# Side-chain changes in a minibinder against a DinG helicase

The binder covered a surface of short helices and connecting loops, with both hydrophobic and charged side chains, on the putative ATP-dependent helicase DinG from a Clostridiales bacterium. No binder was made or tested; all structures and binding effects were computed.

Target sequence: MLIKLTELIRQTHGHTLVLFTSYRMMEIIYTGLSDRMTDYPLFLMGKGRLNAIESFRKSGNGVLLASDSAGEGIDLPGDILSSLIVVKLPFPTPDPVGEYEKSLYDNFYSYLSDVIVPSMIIKLRQWIGRGIRRENDTCVFSILDSRAGGRYLNDILAALPDMPVTDRIEDVGRFILSHKDDSYFA

Starting binder: MKLSDDKNFEEDDLPDGYRLRKFYVEDEDGEIVYHLDAVAAINSNYAEILASKLGPGYRVYEED

The predicted pose of the binder on its target:
């Protein structure tokens, strides 16, 4: 994960928001990126870090790590947010009410299709809307969860706007180079 | 009253917090009448949920 994440950040020259479903995973990745990557300023959004979004904005090309709940208030116009990375698909957390309701379905696949996947898609669309929904914004959306290329691929693609899709990191770098002017790289 | 078997679900594709769990069902005479694999939340008391769904006269146990 750290190797691919580092490569993606370098392909987009920072300008990156990384979204996590787990605070623990976010903190582990923050430490790992701090050790591996000194090219771009790194910011961790969390409890007691009220200036992380503003510091990210002022950096011009940094990397912001945030969890789902912390990311709801982010409004980042312009080129500072040009890459949005989702580390894990935002599946709902199981709870006892949900487990009882699941037992009423014929099988897990039926519950997955009718309840779990739609809930994950709603969250995913909310995340994408923070980075890609502006008409004149150019932004790359990346999902590092391998399950997104497998069972859930068609559900994800059906829920997203029509846009180019790739599984090659080199295509990301070419996209940024072809769509951003010289000020982006300064 | 359907007890479906999830044994063919690929474990690598499971949403976070779920795993494939194995159960067996005894009738009121103590005879094992069903074996099933069910995807369920890692920490849930799913054997009790299954027993409630089956109704009186059945007991559900998790294997292992």
């Amino acid at each position: 994960m750290l190797i691919k994440l580092t490569e993606l950040i370098r392909q987009t020259h920072g300008h990156t928001l990384v979204l996590f479903t787990s605070y623990r995973m976010m903190e582990i990745i923050y430490t790992g990126l701090s050790d591996r990557m000194t090219d771009y300023p790194l910011f961790l959004m969390g409890k007691g870090r009220l200036n992380a979004i503003e510091s990210f904005r002022k950096s011009g090309n940094g990397v912001l790590l945030a969890s789902d709940s912390a990311g709801e208030g982010i409004d980042l116009p312009g080129d500072i947010l040009s890459s949005l990375i989702v580390v894990k698909l935002p599946f709902p957390t199981p709870d006892p009410v949900g487990e009882y309701e699941k037992s009423l379905y014929d099988n897990f696949y039926s519950y997955l299709s009718d309840v779990i996947v739609p809930s994950m898609i709603i969250k995913l669309r909310q995340w994408i809307g923070r980075g890609i929904r502006r008409e004149n914004d150019t932004c790359v959306f990346s999902i590092l969860d391998s399950r997104a290329g497998g069972r859930y691929l068609n559900d994800i693609l059906a829920a997203l706007p029509d846009m180019p899709v790739t599984d090659r990191i080199e295509d990301v770098g070419r996209f940024i180079l072809s769509h951003k002017d010289d000020s982006y790289f300064a | 009253m359907k007890l479906s078997d999830d044994k063919n679900f690929e474990e690598d594709d499971l949403p976070d917090g779920y795993r494939l769990r194995k159960f067996y069902v005894e009738d009121e005479d103590g005879e094992i009448v069903y074996h099933l694999d069910a995807v369920a939340a890692i920490n849930s008391n799913y054997a009790e949920i299954l027993a409630s769904k089956l109704g009186p006269g059945y007991r559900v146990y998790e294997e292992d």

The binder had 64 residues, so every residue numbered higher belongs to the target. Each mutant was built on and compared with the template, the best design up to that point. Changes were carried forward only where stated.

(1) S4Q left predicted affinity about the same. Binder Ser4, in the N-terminal loop, had hydrogen-bonded to the backbone of target Asp106 and rested against Asn107. The longer glutamine bonded instead to the backbones of Lys102 and Tyr105 and touched Ser103, apparently an even exchange.

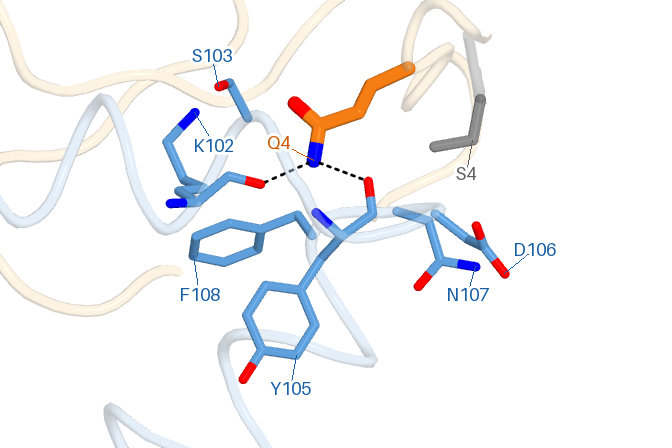
S4Q is shown with target Lys102, Ser103, Tyr105, Asp106 and Asn107, with the old side chain gray, the new one orange and target residues blue. Each close-up shows one of several predicted models, with close polar atoms joined by dashes; a bond that most other predictions lack is treated as absent in the text.

(2) F9D+V39Y+S44A was a poorer predicted binder. Binder loop residue Phe9 had lain against target Phe108, Tyr109, Leu112 and Arg151, whereas aspartate made no lasting contact. Tyr39, in the second strand, kept valine's contacts, and Ala44, in a loop, lost serine's hydrogen bond to target Glu99. The binder shifted, and its Asp6 left Phe108. Replacing an aromatic ring with a charge beside hydrophobic residues was a plausible cause, but was not tested alone.

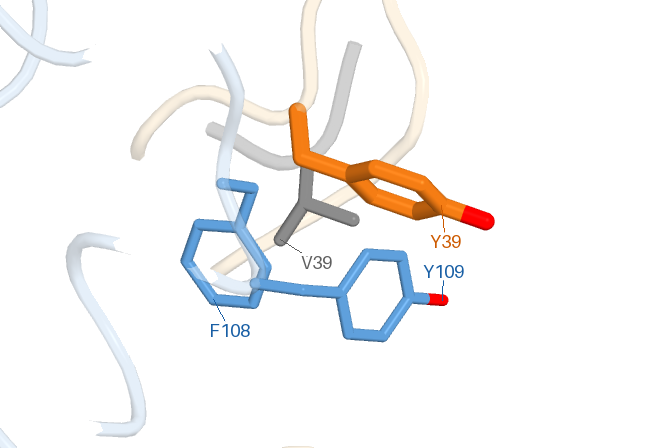
V39Y is shown with target Phe108 and Tyr109.

(3) D12S+Y34E+I49V had no clear effect on predicted affinity. Binder loop position 12 only grazed target Arg147 with either side chain, and strand position 34 stayed off the interface. In the binder's helix, the shorter Val49 loosened isoleucine's contact with target Glu99, at no evident cost.

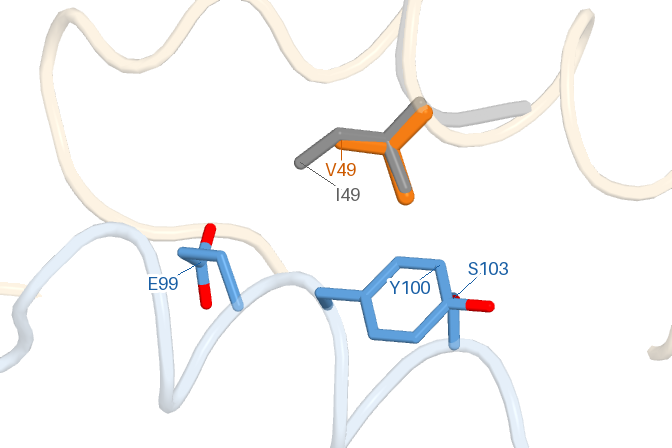
I49V is shown with target Glu99, Tyr100 and Ser103.

(4) S4P was expected to help and became the template. Proline gave up serine's hydrogen bond to target Asp106 and its contact with Asn107, and merely brushed Asp106. The contacts did not explain the gain; proline's ring may have restrained the loop in a favorable shape.

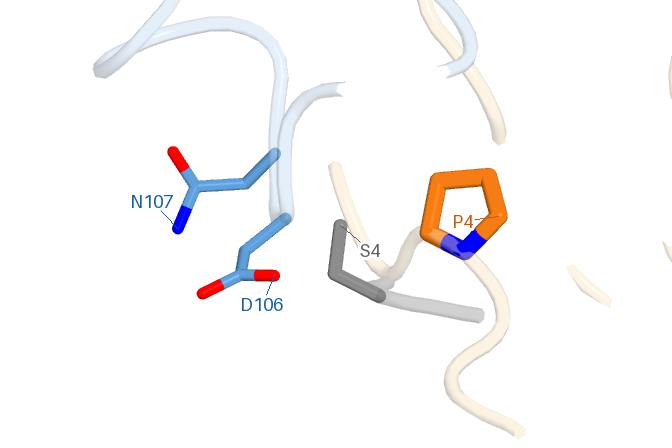
S4P is shown with target Asp106 and Asn107.

(5) For F9Y+P15K+A41I, predicted affinity was far lower, and no reliable binding mode emerged. In the template, binder Phe9 lay on target Phe108, Leu112 and Arg151, loop residue Pro15 nestled among Phe91, Phe108, Leu112 and Ile116, and strand residue Ala41 sat against Pro94 and Glu99. Lysine could have put a charge in the hydrophobic patch, and isoleucine could have crowded the strand, but no change could be singled out.

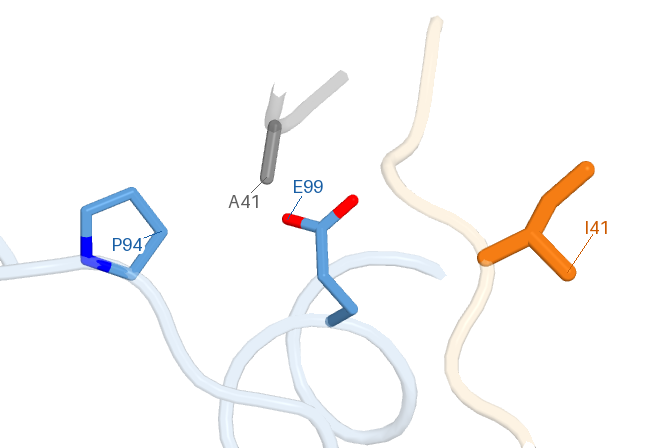
A41I is overlaid on the template's pose, with target Pro94 and Glu99.

(6) L14M gave a better predicted binder and was carried forward. Methionine kept this loop position's backbone hydrogen bond to target Arg147 but lacked leucine's contact with Phe108. Binder Glu10 and Asp13 gained hydrogen bonds to Tyr109, and binder Lys2 formed a salt bridge with Asp106. Meanwhile, Asp13 lost its salt bridge to Arg151, and Phe9 lost contact with that residue. The flexible, unbranched side chain may have let the loop settle against Tyr109.

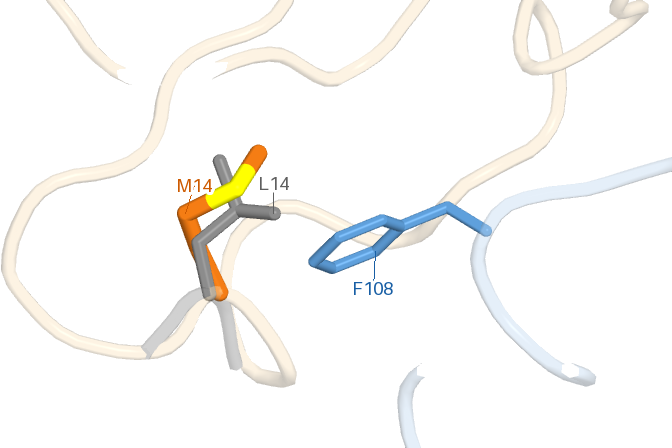
L14M is shown with target Phe108.

(7) With K53R, predicted affinity was essentially unchanged. Like lysine, arginine at this binder helix position touched target Ser103 and hydrogen-bonded to its backbone. It also reached Leu104, without apparent benefit.

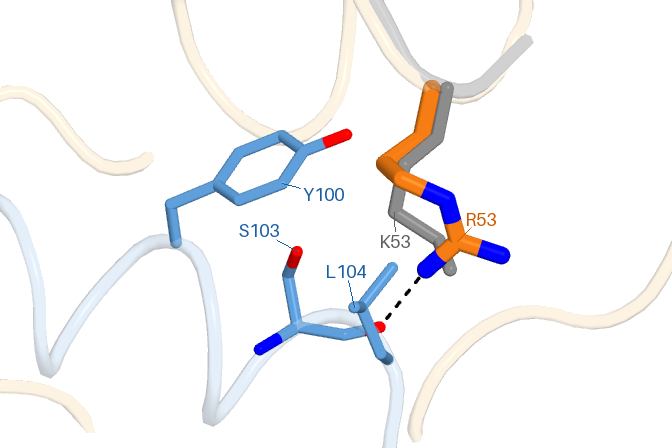
K53R is shown with target Tyr100, Ser103 and Leu104.

(8) N8D was expected neither to help nor to hurt. Both side chains at this loop position only skimmed target Tyr109. The salt bridge from binder Lys2 to target Asp106 disappeared, which suggested that it contributed little.

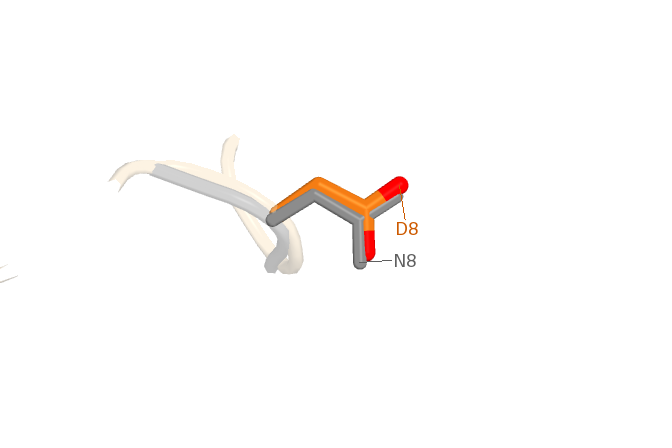
N8D is shown, with no target residue near enough to be drawn.

(9) I49V, this time alone, was a comparable predicted binder. Valine preserved isoleucine's contacts with target Glu99 and Tyr100, so the extra carbon seemed unnecessary. The binder's Lys2 salt bridge again vanished without a penalty.

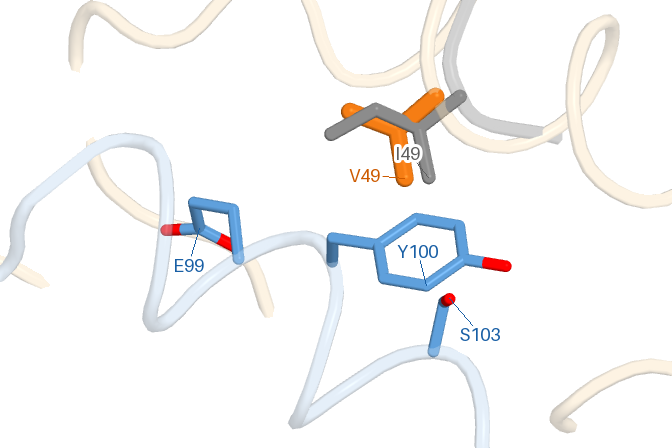
I49V is shown with target Glu99, Tyr100 and Ser103.

(10) D16W was expected to hurt severely. Binder loop residue Asp16 had formed a salt bridge with target Arg147, and the mutant could not be placed on the target with confidence. Tryptophan removed the complementary charge and added a large ring, either of which could have unseated the loop.

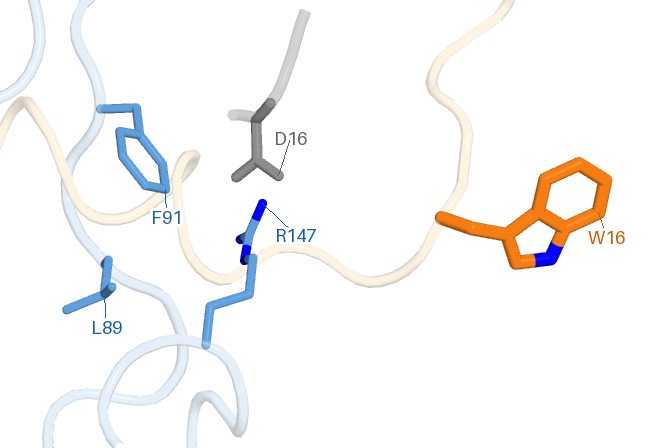
D16W is overlaid on the template's pose, with target Leu89, Phe91 and Arg147.

(11) A40L lowered predicted affinity. Binder Ala40, in the second strand, had only slight contact with target Glu99 and Lys102, and leucine added none. Binder Ala41 and Ser44 lost their hydrogen bonds to Glu99, and Tyr18 left Lys102. The extra bulk probably disturbed how the strand sat against the target helix.

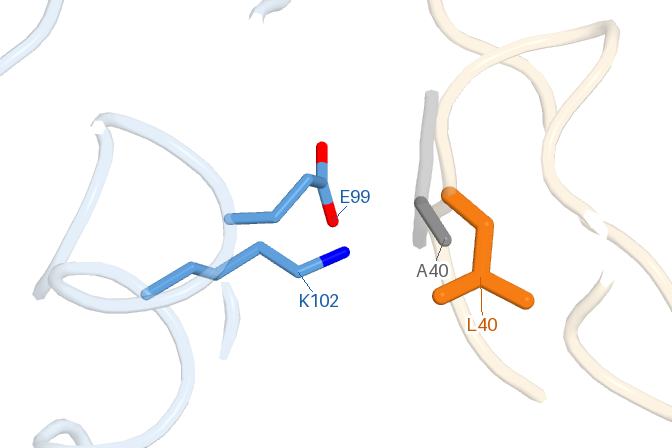
A40L is shown with target Glu99 and Lys102.

(12) K2I+D13E+S44E made a poorer predicted binder. Binder Ile2 lost lysine's contact with target Asp106. Glu13 still held Arg151 and Tyr152 but lost aspartate's hydrogen bond to Tyr109. Glu44 no longer touched target Glu99, possibly through repulsion of like charges. Backbone bonds from binder Glu10 to Tyr109 and Val39 to Lys102 also broke, and new contacts elsewhere did not compensate. The changes' separate effects were unresolved.

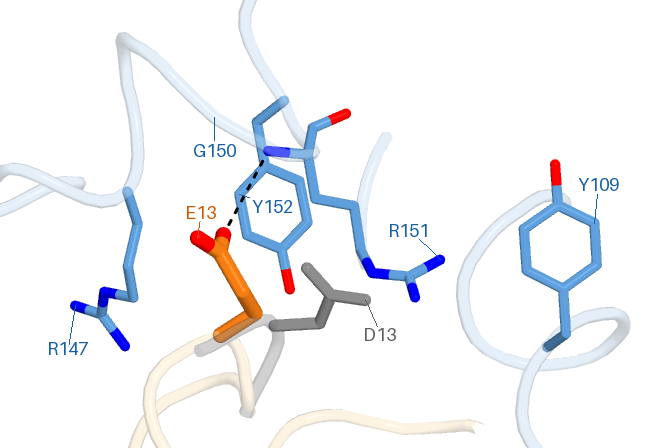
D13E is shown with target Tyr109, Arg147, Arg151 and Tyr152.

(13) Predicted affinity fell sharply with D13Y, which yielded no credible complex. Binder Asp13 had hydrogen-bonded to target Tyr109, leaned on Arg151 and bonded through its backbone to Tyr152. A bulky, neutral ring probably fitted badly where a short carboxylate had sat near arginines.

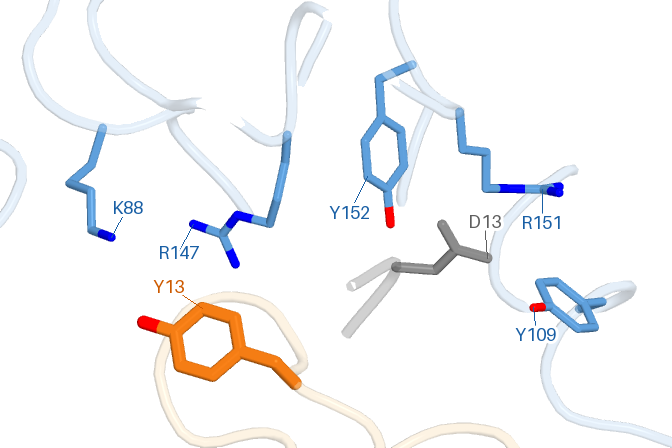
D13Y is overlaid on the template's pose, with target Tyr109, Arg147, Arg151 and Tyr152.

(14) D12H+G17D+K53S was a much poorer predicted binder. Binder His12 remained peripheral, and Asp17 pressed on target Pro94, which glycine had only grazed. Ser53 lost lysine's hydrogen bond to Ser103, while binder Glu10 and Asp13 lost theirs to Tyr109. Removing glycine may have strained the loop, and serine was probably too short to reach, but neither change was isolated.

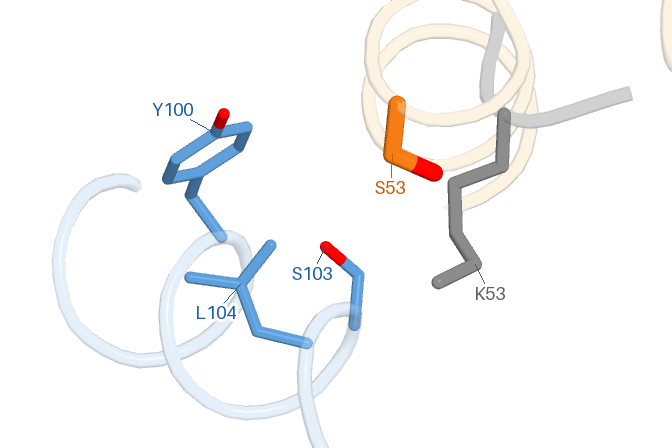
K53S is shown with target Tyr100, Ser103 and Leu104.

(15) A41G was expected to hurt greatly, and left the binding mode uncertain. Binder Ala41 had fitted against target Pro94 and Glu99, with a backbone hydrogen bond to the latter. Glycine could in principle make that bond, so the lost methyl packing or a more flexible strand was the likelier cause.

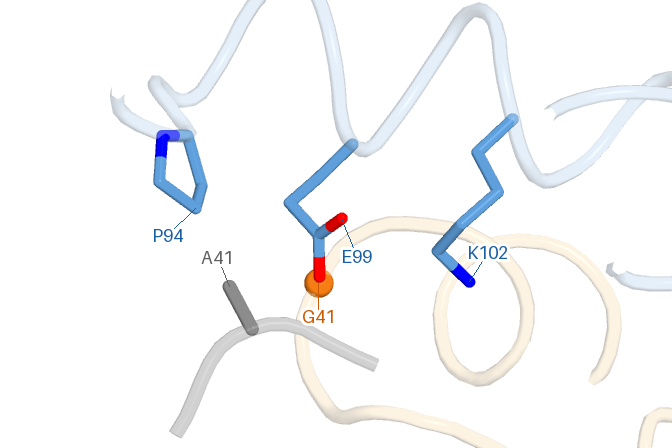
A41G is overlaid on the template's pose, with target Pro94, Glu99 and Lys102.

(16) D13E+D16F+V39Q had far lower predicted affinity and no dependable pose. It lengthened the binder side chain beside target Tyr109, removed the charge paired with Arg147, and put a polar group where valine had touched Phe108. The result resembled that of D16W, although D16F could not be blamed alone.

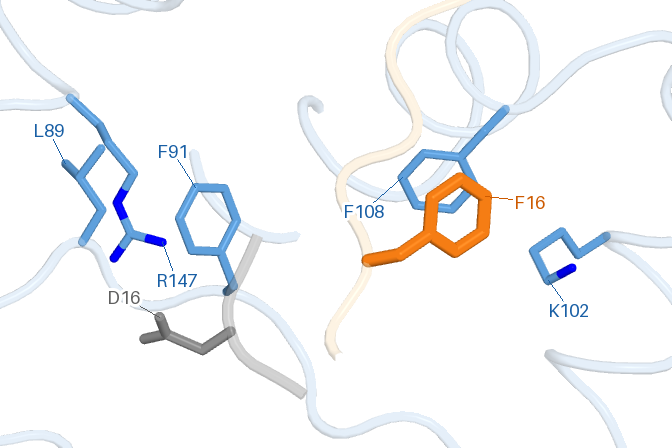
D16F is overlaid on the template's pose, with target Leu89, Phe91, Phe108 and Arg147.

(17) F23Y+S44V+K53R raised predicted affinity and became the template. Binder position 23, in the first strand, stayed away from the target. Val44 traded serine's hydrogen bond for packing against target Asp95, Pro96 and Glu99. Arg53 kept the bond to Ser103 and extended over Tyr100 and Leu104. Binder Pro4 also met Ser103, and Asp5 formed a backbone hydrogen bond with Asp106. Because K53R alone had been neutral, valine's broader packing was a plausible contributor, though unconfirmed.

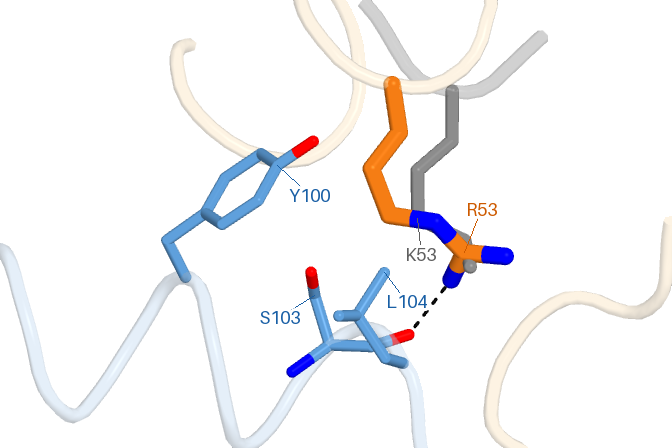
K53R is shown with target Tyr100, Ser103 and Leu104.

The best design carried S4P+L14M+F23Y+S44V+K53R. It was a far better predicted binder than the starting design, and its interface was modelled with confidence.

Final binder: MKLPDDKNFEEDDMPDGYRLRKYYVEDEDGEIVYHLDAVAAINVNYAEILASRLGPGYRVYEED

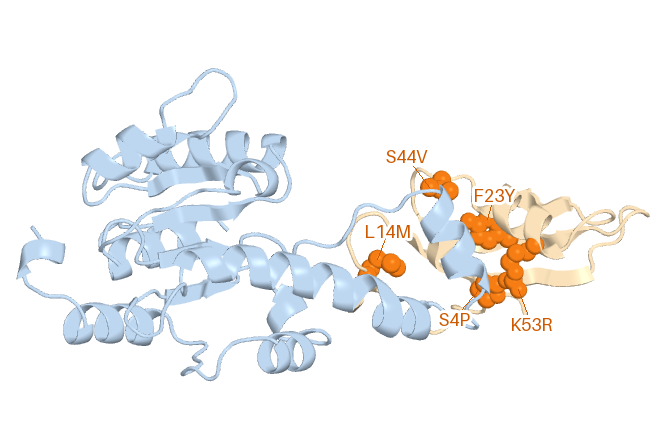
The final complex is shown with the target pale blue, the binder pale orange and side chains differing from the start as orange spheres.

Overall, the predictions favored covering the target's hydrophobic patch of Phe91, Phe108, Leu112 and Ile116 with nonpolar or aromatic side chains, supplied by binder Phe9, Pro15, Tyr18 and Val39. Beside it, they favored short acidic residues: binder Asp13 against target Tyr109 and Arg151, and Asp16 against Arg147. Proline at binder position 4 and methionine at 14 each helped, perhaps by shaping the loop.

Along the target helix bearing Glu99 and Ser103, the predictions favored alanine at binder positions 40 and 41 and, less certainly, valine at 44 and a long basic side chain at 53. The clearest changes to avoid were large aromatic rings at 13 or 16, leucine at 40 and glycine at 41. Charges at 9 or 15 and an acid at 44 were also suspect, though they were tried only in combination.